Client: The target is DNA-directed RNA polymerase subunit Rpo11 from Methanomicrobiaceae.

Target sequence: MEIKILELNPDSVKILFVGESHTYMNALTQEILTDPRVDVASYNPQLHFTDPELYVSTKDGVDPIAVIIDAARRISADCAELLDAIAKS

Starting minibinder: SKEEYEEIAKRFEEKYGEGLFEKLEEEFKKNNFDPEKAKKVVEKQKKRFNELAIKLLKEAGLI

The two are predicted to dock like this:
Amino acid sequence: MEIKILELNPDSVKILFVGESHTYMNALTQEILTDPRVDVASYNPQLHFTDPELYVSTKDGVDPIAVIIDAARRISADCAELLDAIAKS
Amino acid sequence: SKEEYEEIAKRFEEKYGEGLFEKLEEEFKKNNFDPEKAKKVVEKQKKRFNELAIKLLKEAGLI
Repeated sequence: MEIKILELNPDSVKILFVGESHTYMNALTQEILTDPRVDVASYNPQLHFTDPELYVSTKDGVDPIAVIIDAARRISADCAELLDAIAKS
Repeated sequence: SKEEYEEIAKRFEEKYGEGLFEKLEEEFKKNNFDPEKAKKVVEKQKKRFNELAIKLLKEAGLI
């Protein structure tokens, strides 16, 4: 996967996700929003033909990169649970 | 079991919205479950989220 950090500030980040889908971006954004330390999380555009840009801002000096890492890890853990269920079937 | 998979997949779809594993959702709705195909789709997405975490750690200078 290819990403580019377009803007990085103490409490916000903008990241380009080269070639990523609306489904990937939506799952990531929704998981980020479950974190109470997050102020804003969104991605743009919603169209399939352009690379999406993720914007995340945080509260109280929380590192925006850290909240994205934490969200990605939580989704990966849920995928692991689903893999275990598949292996049992 | 197939029942355990279906329950976990439904909770996953409710949590993250439909479409993250678009092919799995279609197969589930059609009752056309193939565990090897499902495994490959889920492994691919798990790897992509892990790759994101690793790339962000590198960009932050943590690894």

Consultant: All structures and binding outcomes here are computed predictions, not experimental measurements.

Client: The first trial puts F12Y and G19H into the binder. Any binding penalty?

Consultant: None; it's a large predicted bonus, and this becomes the parent sequence. F12 rests against target D78 and C79, while tyrosine adds a hydroxyl and hydrogen-bonds to target D78 and E81. Loop residue 19 only grazes target T23, before and after. Neither substitution can take the credit alone.

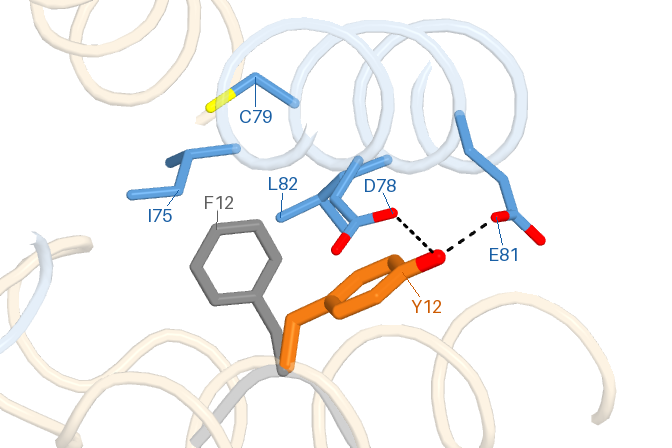
Binder F12Y near target D78, C79 and E81, with the old side chain gray, the new one orange and target residues blue. In every panel, a dashed line is a polar contact in that particular model; only those that persist from model to model count as bonds in the text.

Client: Would L52K with E59R be worth keeping?

Consultant: No, predicted binding declines sharply. In helix 3, L52 sits among target M1, I3, F17 and L28, and E59 touches target I5. The variant has no reliable pose, but burying a charged lysine in that hydrophobic patch is a plausible cost.

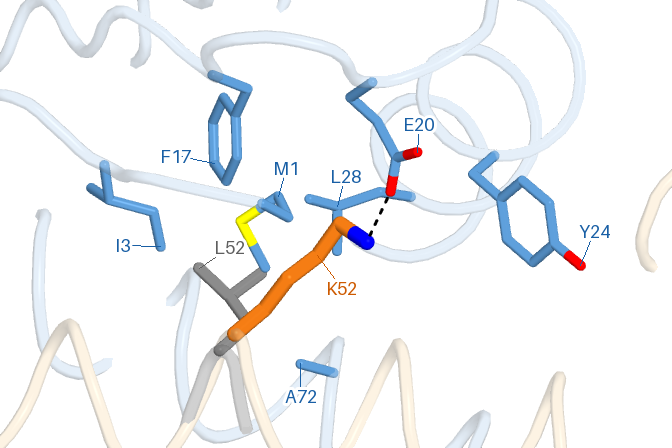
Binder L52K with target M1, I3, F17 and L28.

Client: Is the Y5W and E59G version a better binder than the parent sequence?

Consultant: No, it's predicted to be much poorer. In helix 1, the bulkier tryptophan keeps target A85 and I86 but trades L82 for S89. Glycine at 59 gives up target I5 and may also loosen its helix. Either loss could matter.

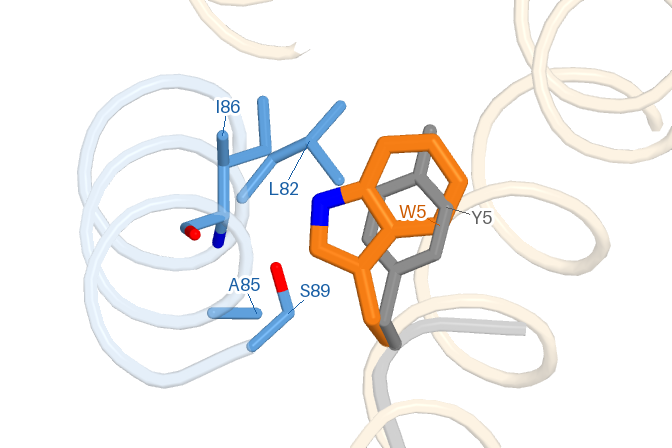
Binder Y5W beside target L82, A85, I86 and S89.

Client: Any binding penalty from E43L with Q45K?

Consultant: Yes, a large predicted penalty. Binder position 43 touches target L83 either way. Q45 only brushes target Y24 and C79, whereas lysine hydrogen-bonds to target T23. Elsewhere, binder Y5 and I8 lose target A85, and binder L20 loses target T23, which may outweigh the new bond.

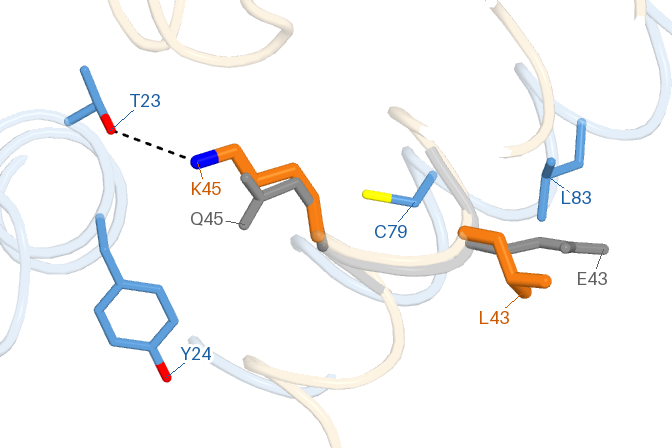
Binder Q45K and E43L with target T23, Y24, C79 and L83.

Client: If P35M and A38L were adopted, would they be worth keeping?

Consultant: No, modelled binding falls steeply. Both larger side chains, early in helix 3, lie against target I86, which A38 already reaches and P35 hardly does. Binder S1 loses its backbone hydrogen bond to target K88, and binder Y5 loses target A85, so the extra bulk may displace helix 1.

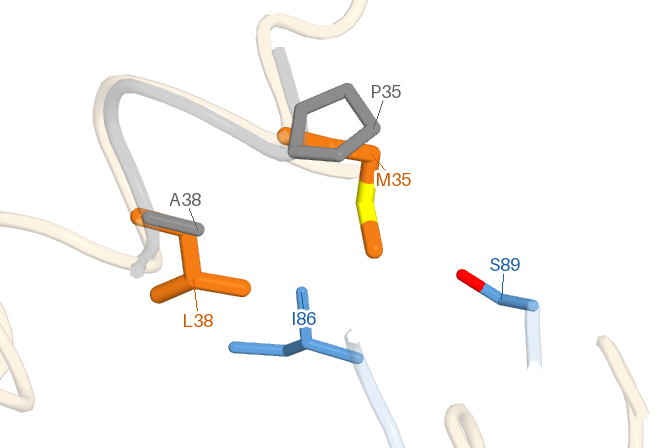
Binder P35M and A38L near target I86 and S89.

Client: Does the version with Y12L and R48I bind better than the parent sequence?

Consultant: No, it's computed to bind far worse. L12 exchanges tyrosine's hydrogen bonds for packing against target D78 and L82. I48 still touches target Y24, but loses the backbone hydrogen bond to it and arginine's salt bridge with target E20. Losing that charge pair may hurt, though this trial cannot separate the substitutions.

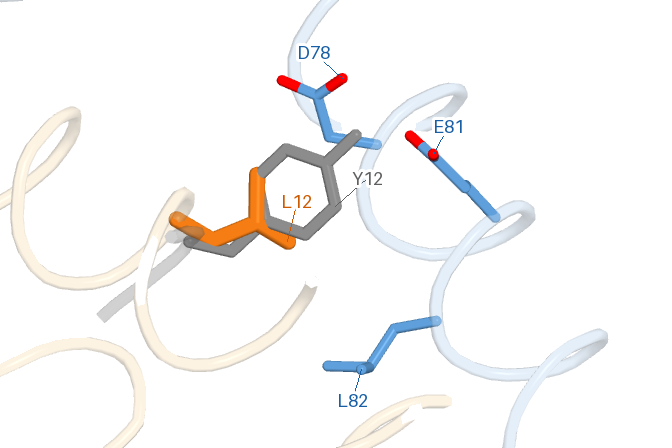
Binder Y12L with target D78, E81 and L82.

Client: Is there a binding penalty from F21Y with K46R?

Consultant: Yes, a heavy one is predicted. In the parent sequence, loop residue F21 meets target C79 and L82, and K46 lies along target S76, C79 and A80. A hydroxyl or a broader charged group might fit poorly there, but without a dependable pose that is conjecture.

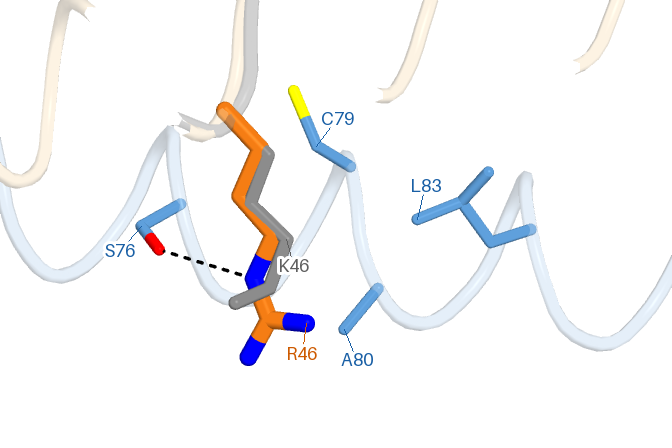
Binder K46R with target S76, C79, A80 and L83.

Client: Would S1Q and L52I be worth adopting?

Consultant: No, expected binding drops greatly. At the binder's N-terminus, Q1 loses the backbone hydrogen bond to target K88. I52 keeps target M1, I3 and F17 but swaps L28 for A72, while binder R48 loses its bond to target Y24. Isoleucine branches closer to the backbone, so shape may matter here alongside hydrophobicity.

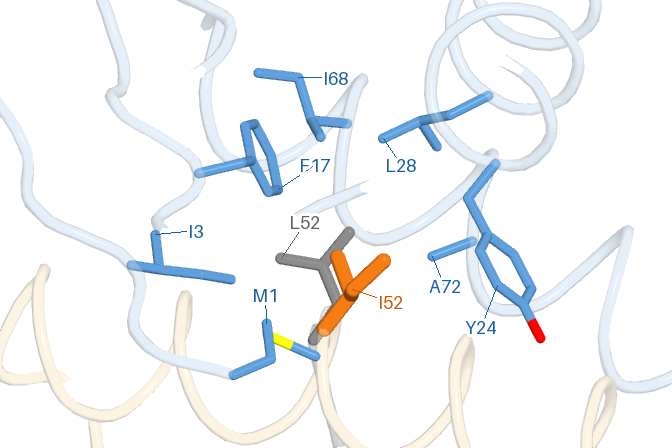
Binder L52I among target M1, I3, F17, L28 and A72.

Client: Is the Q45H and L57Y version better than the parent sequence?

Consultant: No, it's a much poorer binder in the predictions. H45 stays marginal, grazing target C79, and Y57 touches target I69 as leucine does. Binder K46 gains a backbone hydrogen bond to target S76, while binder K55 loses its bond to target M1. These mixed changes don't clearly explain the drop.

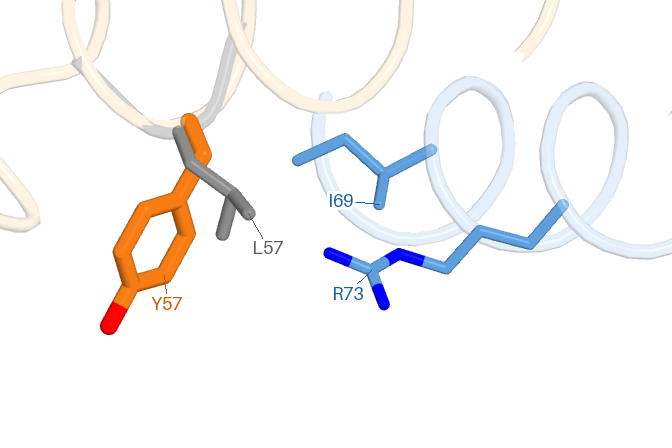
Binder L57Y beside target I69 and R73.

Client: Any binding penalty from Y16F with K55M?

Consultant: Yes, a large computed penalty. Without its hydroxyl, binder residue 16 loses the hydrogen bond to target D78, and its contact with target E31 goes too. M55 stays against target M1 and I3 but no longer bonds to M1's backbone. The acidic patch plausibly prefers tyrosine, although that effect isn't isolated.

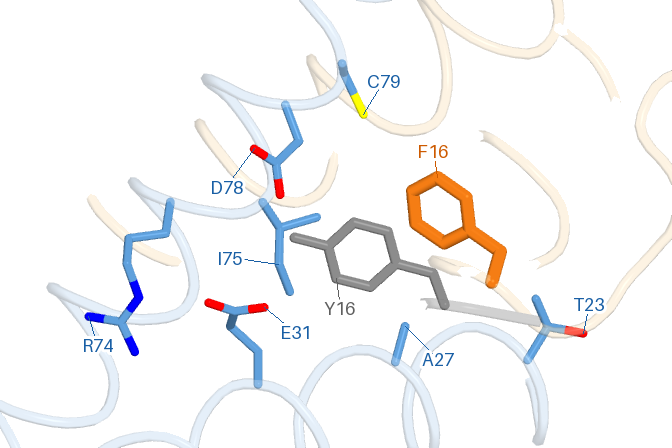
Binder Y16F with target A27, E31, I75 and D78.

Client: Are S1N and L20P worth keeping for binding?

Consultant: No, predicted binding declines a lot. N1 preserves the backbone bond to target K88. Loop residue L20 covers target T23 and A27, whereas proline scarcely reaches T23. Its rigid ring may also reshape the loop, consistent with binder L24 losing target L82.

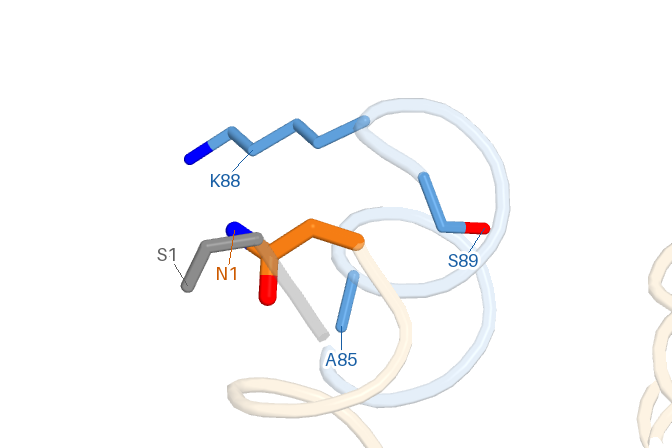
Binder S1N near target A85, K88 and S89, with the old binder laid onto the new pose.

Client: Do I8L and P35S make a better binder than the parent sequence?

Consultant: No, they're predicted to be on par, so the parent sequence stays. L8 keeps target E81 but loses L82 and A85, and residue 35 still only skims target I86. Binder R11 also loses its salt bridge with target E81, suggesting that some contacts along helix 1 are dispensable.

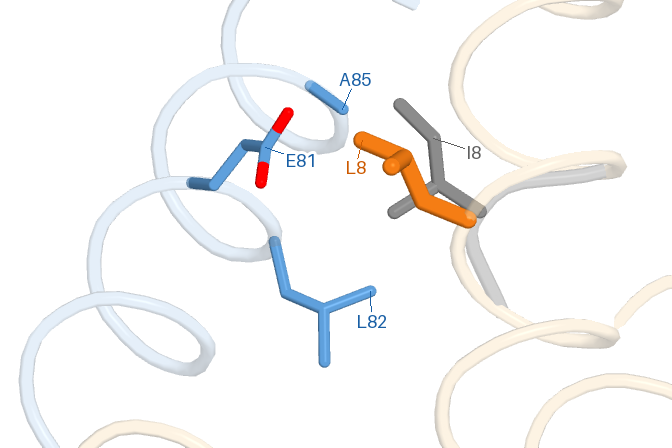
Binder I8L beside target E81, L82 and A85.

Client: Do Y16E and V42L carry a binding penalty?

Consultant: Yes, a severe predicted one, with no trustworthy pose. Y16E puts a negative charge where tyrosine meets target E31 and D78, inviting repulsion. V42 nestles against target C79, L82 and L83, where leucine may be too large. Both explanations are inferences from the parent sequence's contacts.

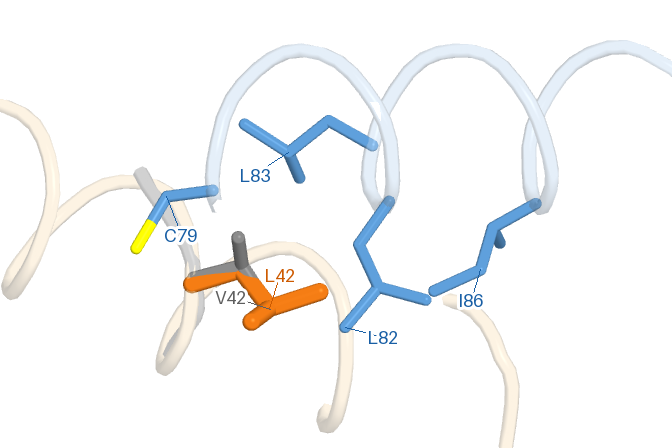
Binder V42L with target C79, L82, L83 and I86.

Client: If Y12F and K55E were adopted, would binding benefit?

Consultant: No, modelled binding declines steeply. F12 lies against target D78, C79 and L82 without tyrosine's hydrogen bonds. E55 keeps target I3 but loses both packing and hydrogen bonding with target M1. The reversion, the charge reversal or both could be responsible.

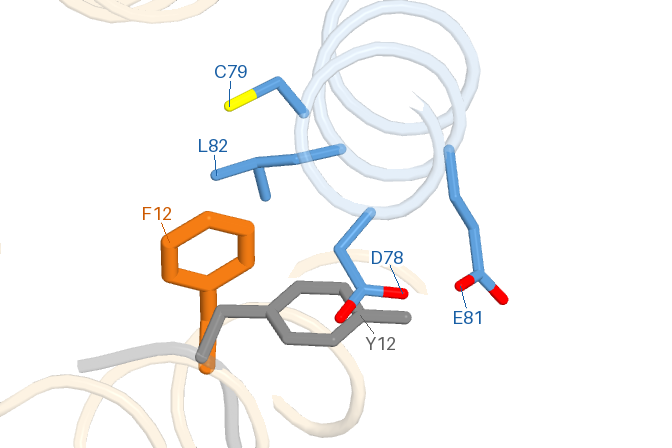
Binder Y12F with target D78, C79, E81 and L82.

Client: Is the E51Q and K55L version the better binder?

Consultant: No, its predicted binding about matches the parent sequence, which is retained. Residue 51 remains at the fringe of target M1. L55 loses the hydrogen bond but still lies against target M1 and I3, so nonpolar contact may be enough at this position.

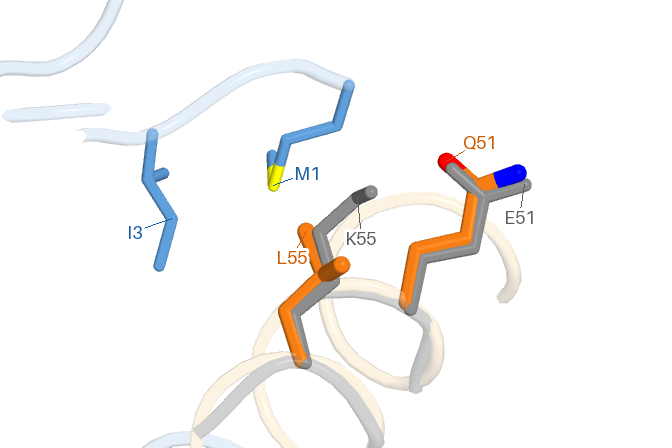
Binder K55L and E51Q beside target M1 and I3.

Client: Any binding penalty from R48L with F49I?

Consultant: Yes, the expected penalty is large. L48 touches target Y24 but loses the backbone bond to it and the salt bridge with target E20. I49 gains a backbone bond to target Y24 and contact with S76, yet loses phenylalanine's reach to target L28. The charge, the ring or both probably matter.

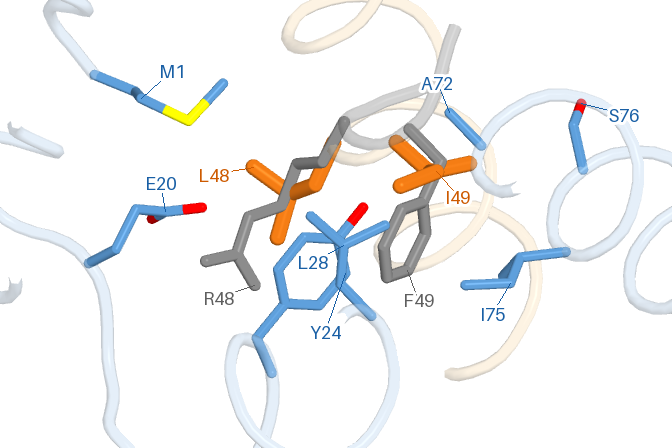
Binder F49I and R48L with target E20, Y24, L28 and I75.

Client: Would Y12L with E43T be worth keeping?

Consultant: Yes, predicted binding improves, and this becomes the parent sequence. L12 gives up hydrogen bonds to target D78 and E81 and sits against D78 and the hydrophobic L82. The shorter T43 retains only slight contact with target L83. Neither is tested alone, but tyrosine's bonds appear unnecessary, and R48I now looks the likelier cause of the earlier drop with Y12L.

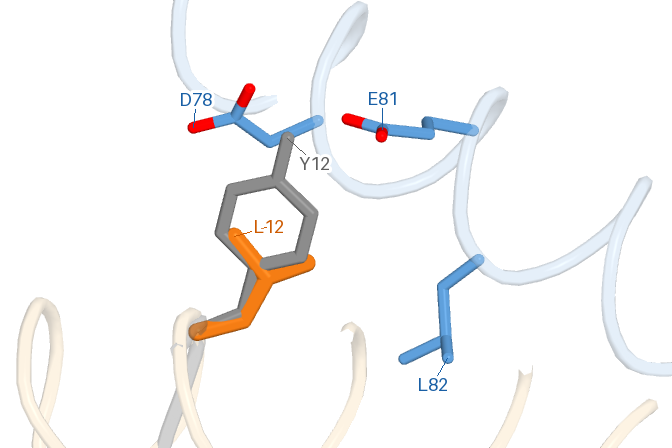
Binder Y12L beside target D78, E81 and L82.

Client: Is the K46L and F49Q version a better binder than the parent sequence?

Consultant: No, it's predicted to be far poorer, and its placement is uncertain. F49 sits among target Y24, L28, A72 and I75, a largely nonpolar site that probably suits glutamine badly. Leucine at 46 may also fail to follow lysine along target S76, C79 and A80.

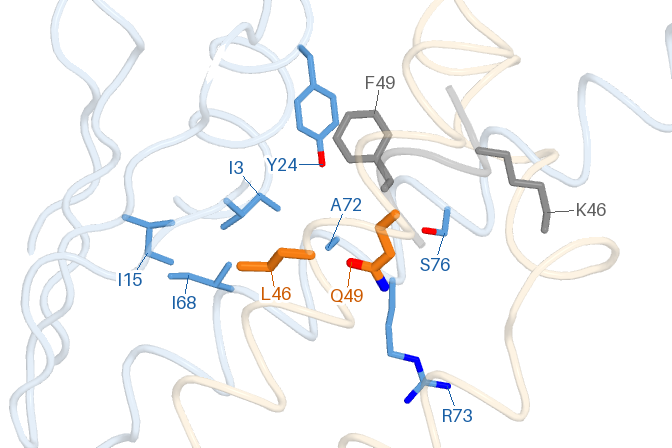
Binder F49Q and K46L with target Y24, A72 and S76.

Client: Which design is best overall?

Consultant: The one from the Y12L and E43T trial. Relative to the start it carries F12L, G19H and E43T, and it is predicted to bind far better, with a confidently modelled interface.

Final sequence: SKEEYEEIAKRLEEKYGEHLFEKLEEEFKKNNFDPEKAKKVVTKQKKRFNELAIKLLKEAGLI

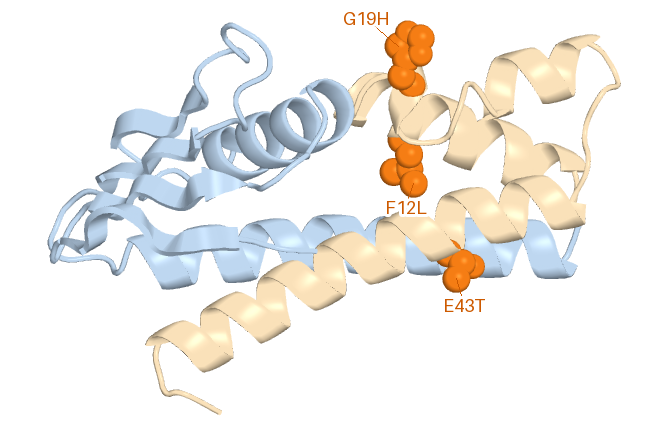
The whole final complex, with the target pale blue, the binder pale orange and side chains that differ from the start as orange spheres.

Client: What does this target want from a binder?

Consultant: The predictions favor closely fitted hydrophobic side chains over two areas. In one, binder F49 and L52 cover the patch around target F17, Y24 and L28, extended by binder L56 and L57 toward target I69. In the other, binder Y5, L12, F21, A38 and V42 line the target helix around C79, L82 and I86. Binder L20 adds packing on target T23 and A27.

Around these, they favor partners for the target's acids: binder R48 for target E20, and binder K15 and Y16 for target E31 and D78. Binder position 12 accepts tyrosine or leucine, and position 55 accepts lysine or leucine against target M1 and I3.

Because the substitutions come in pairs, single-position lessons remain inferences. Still, the predictions disfavor designs that put polar or differently branched residues at binder 49 and 52, remove R48 or the Y16 hydroxyl, place proline at 20, or add bulk at 5, 38 and 42. They favor preserving this fit over simply adding hydrogen bonds.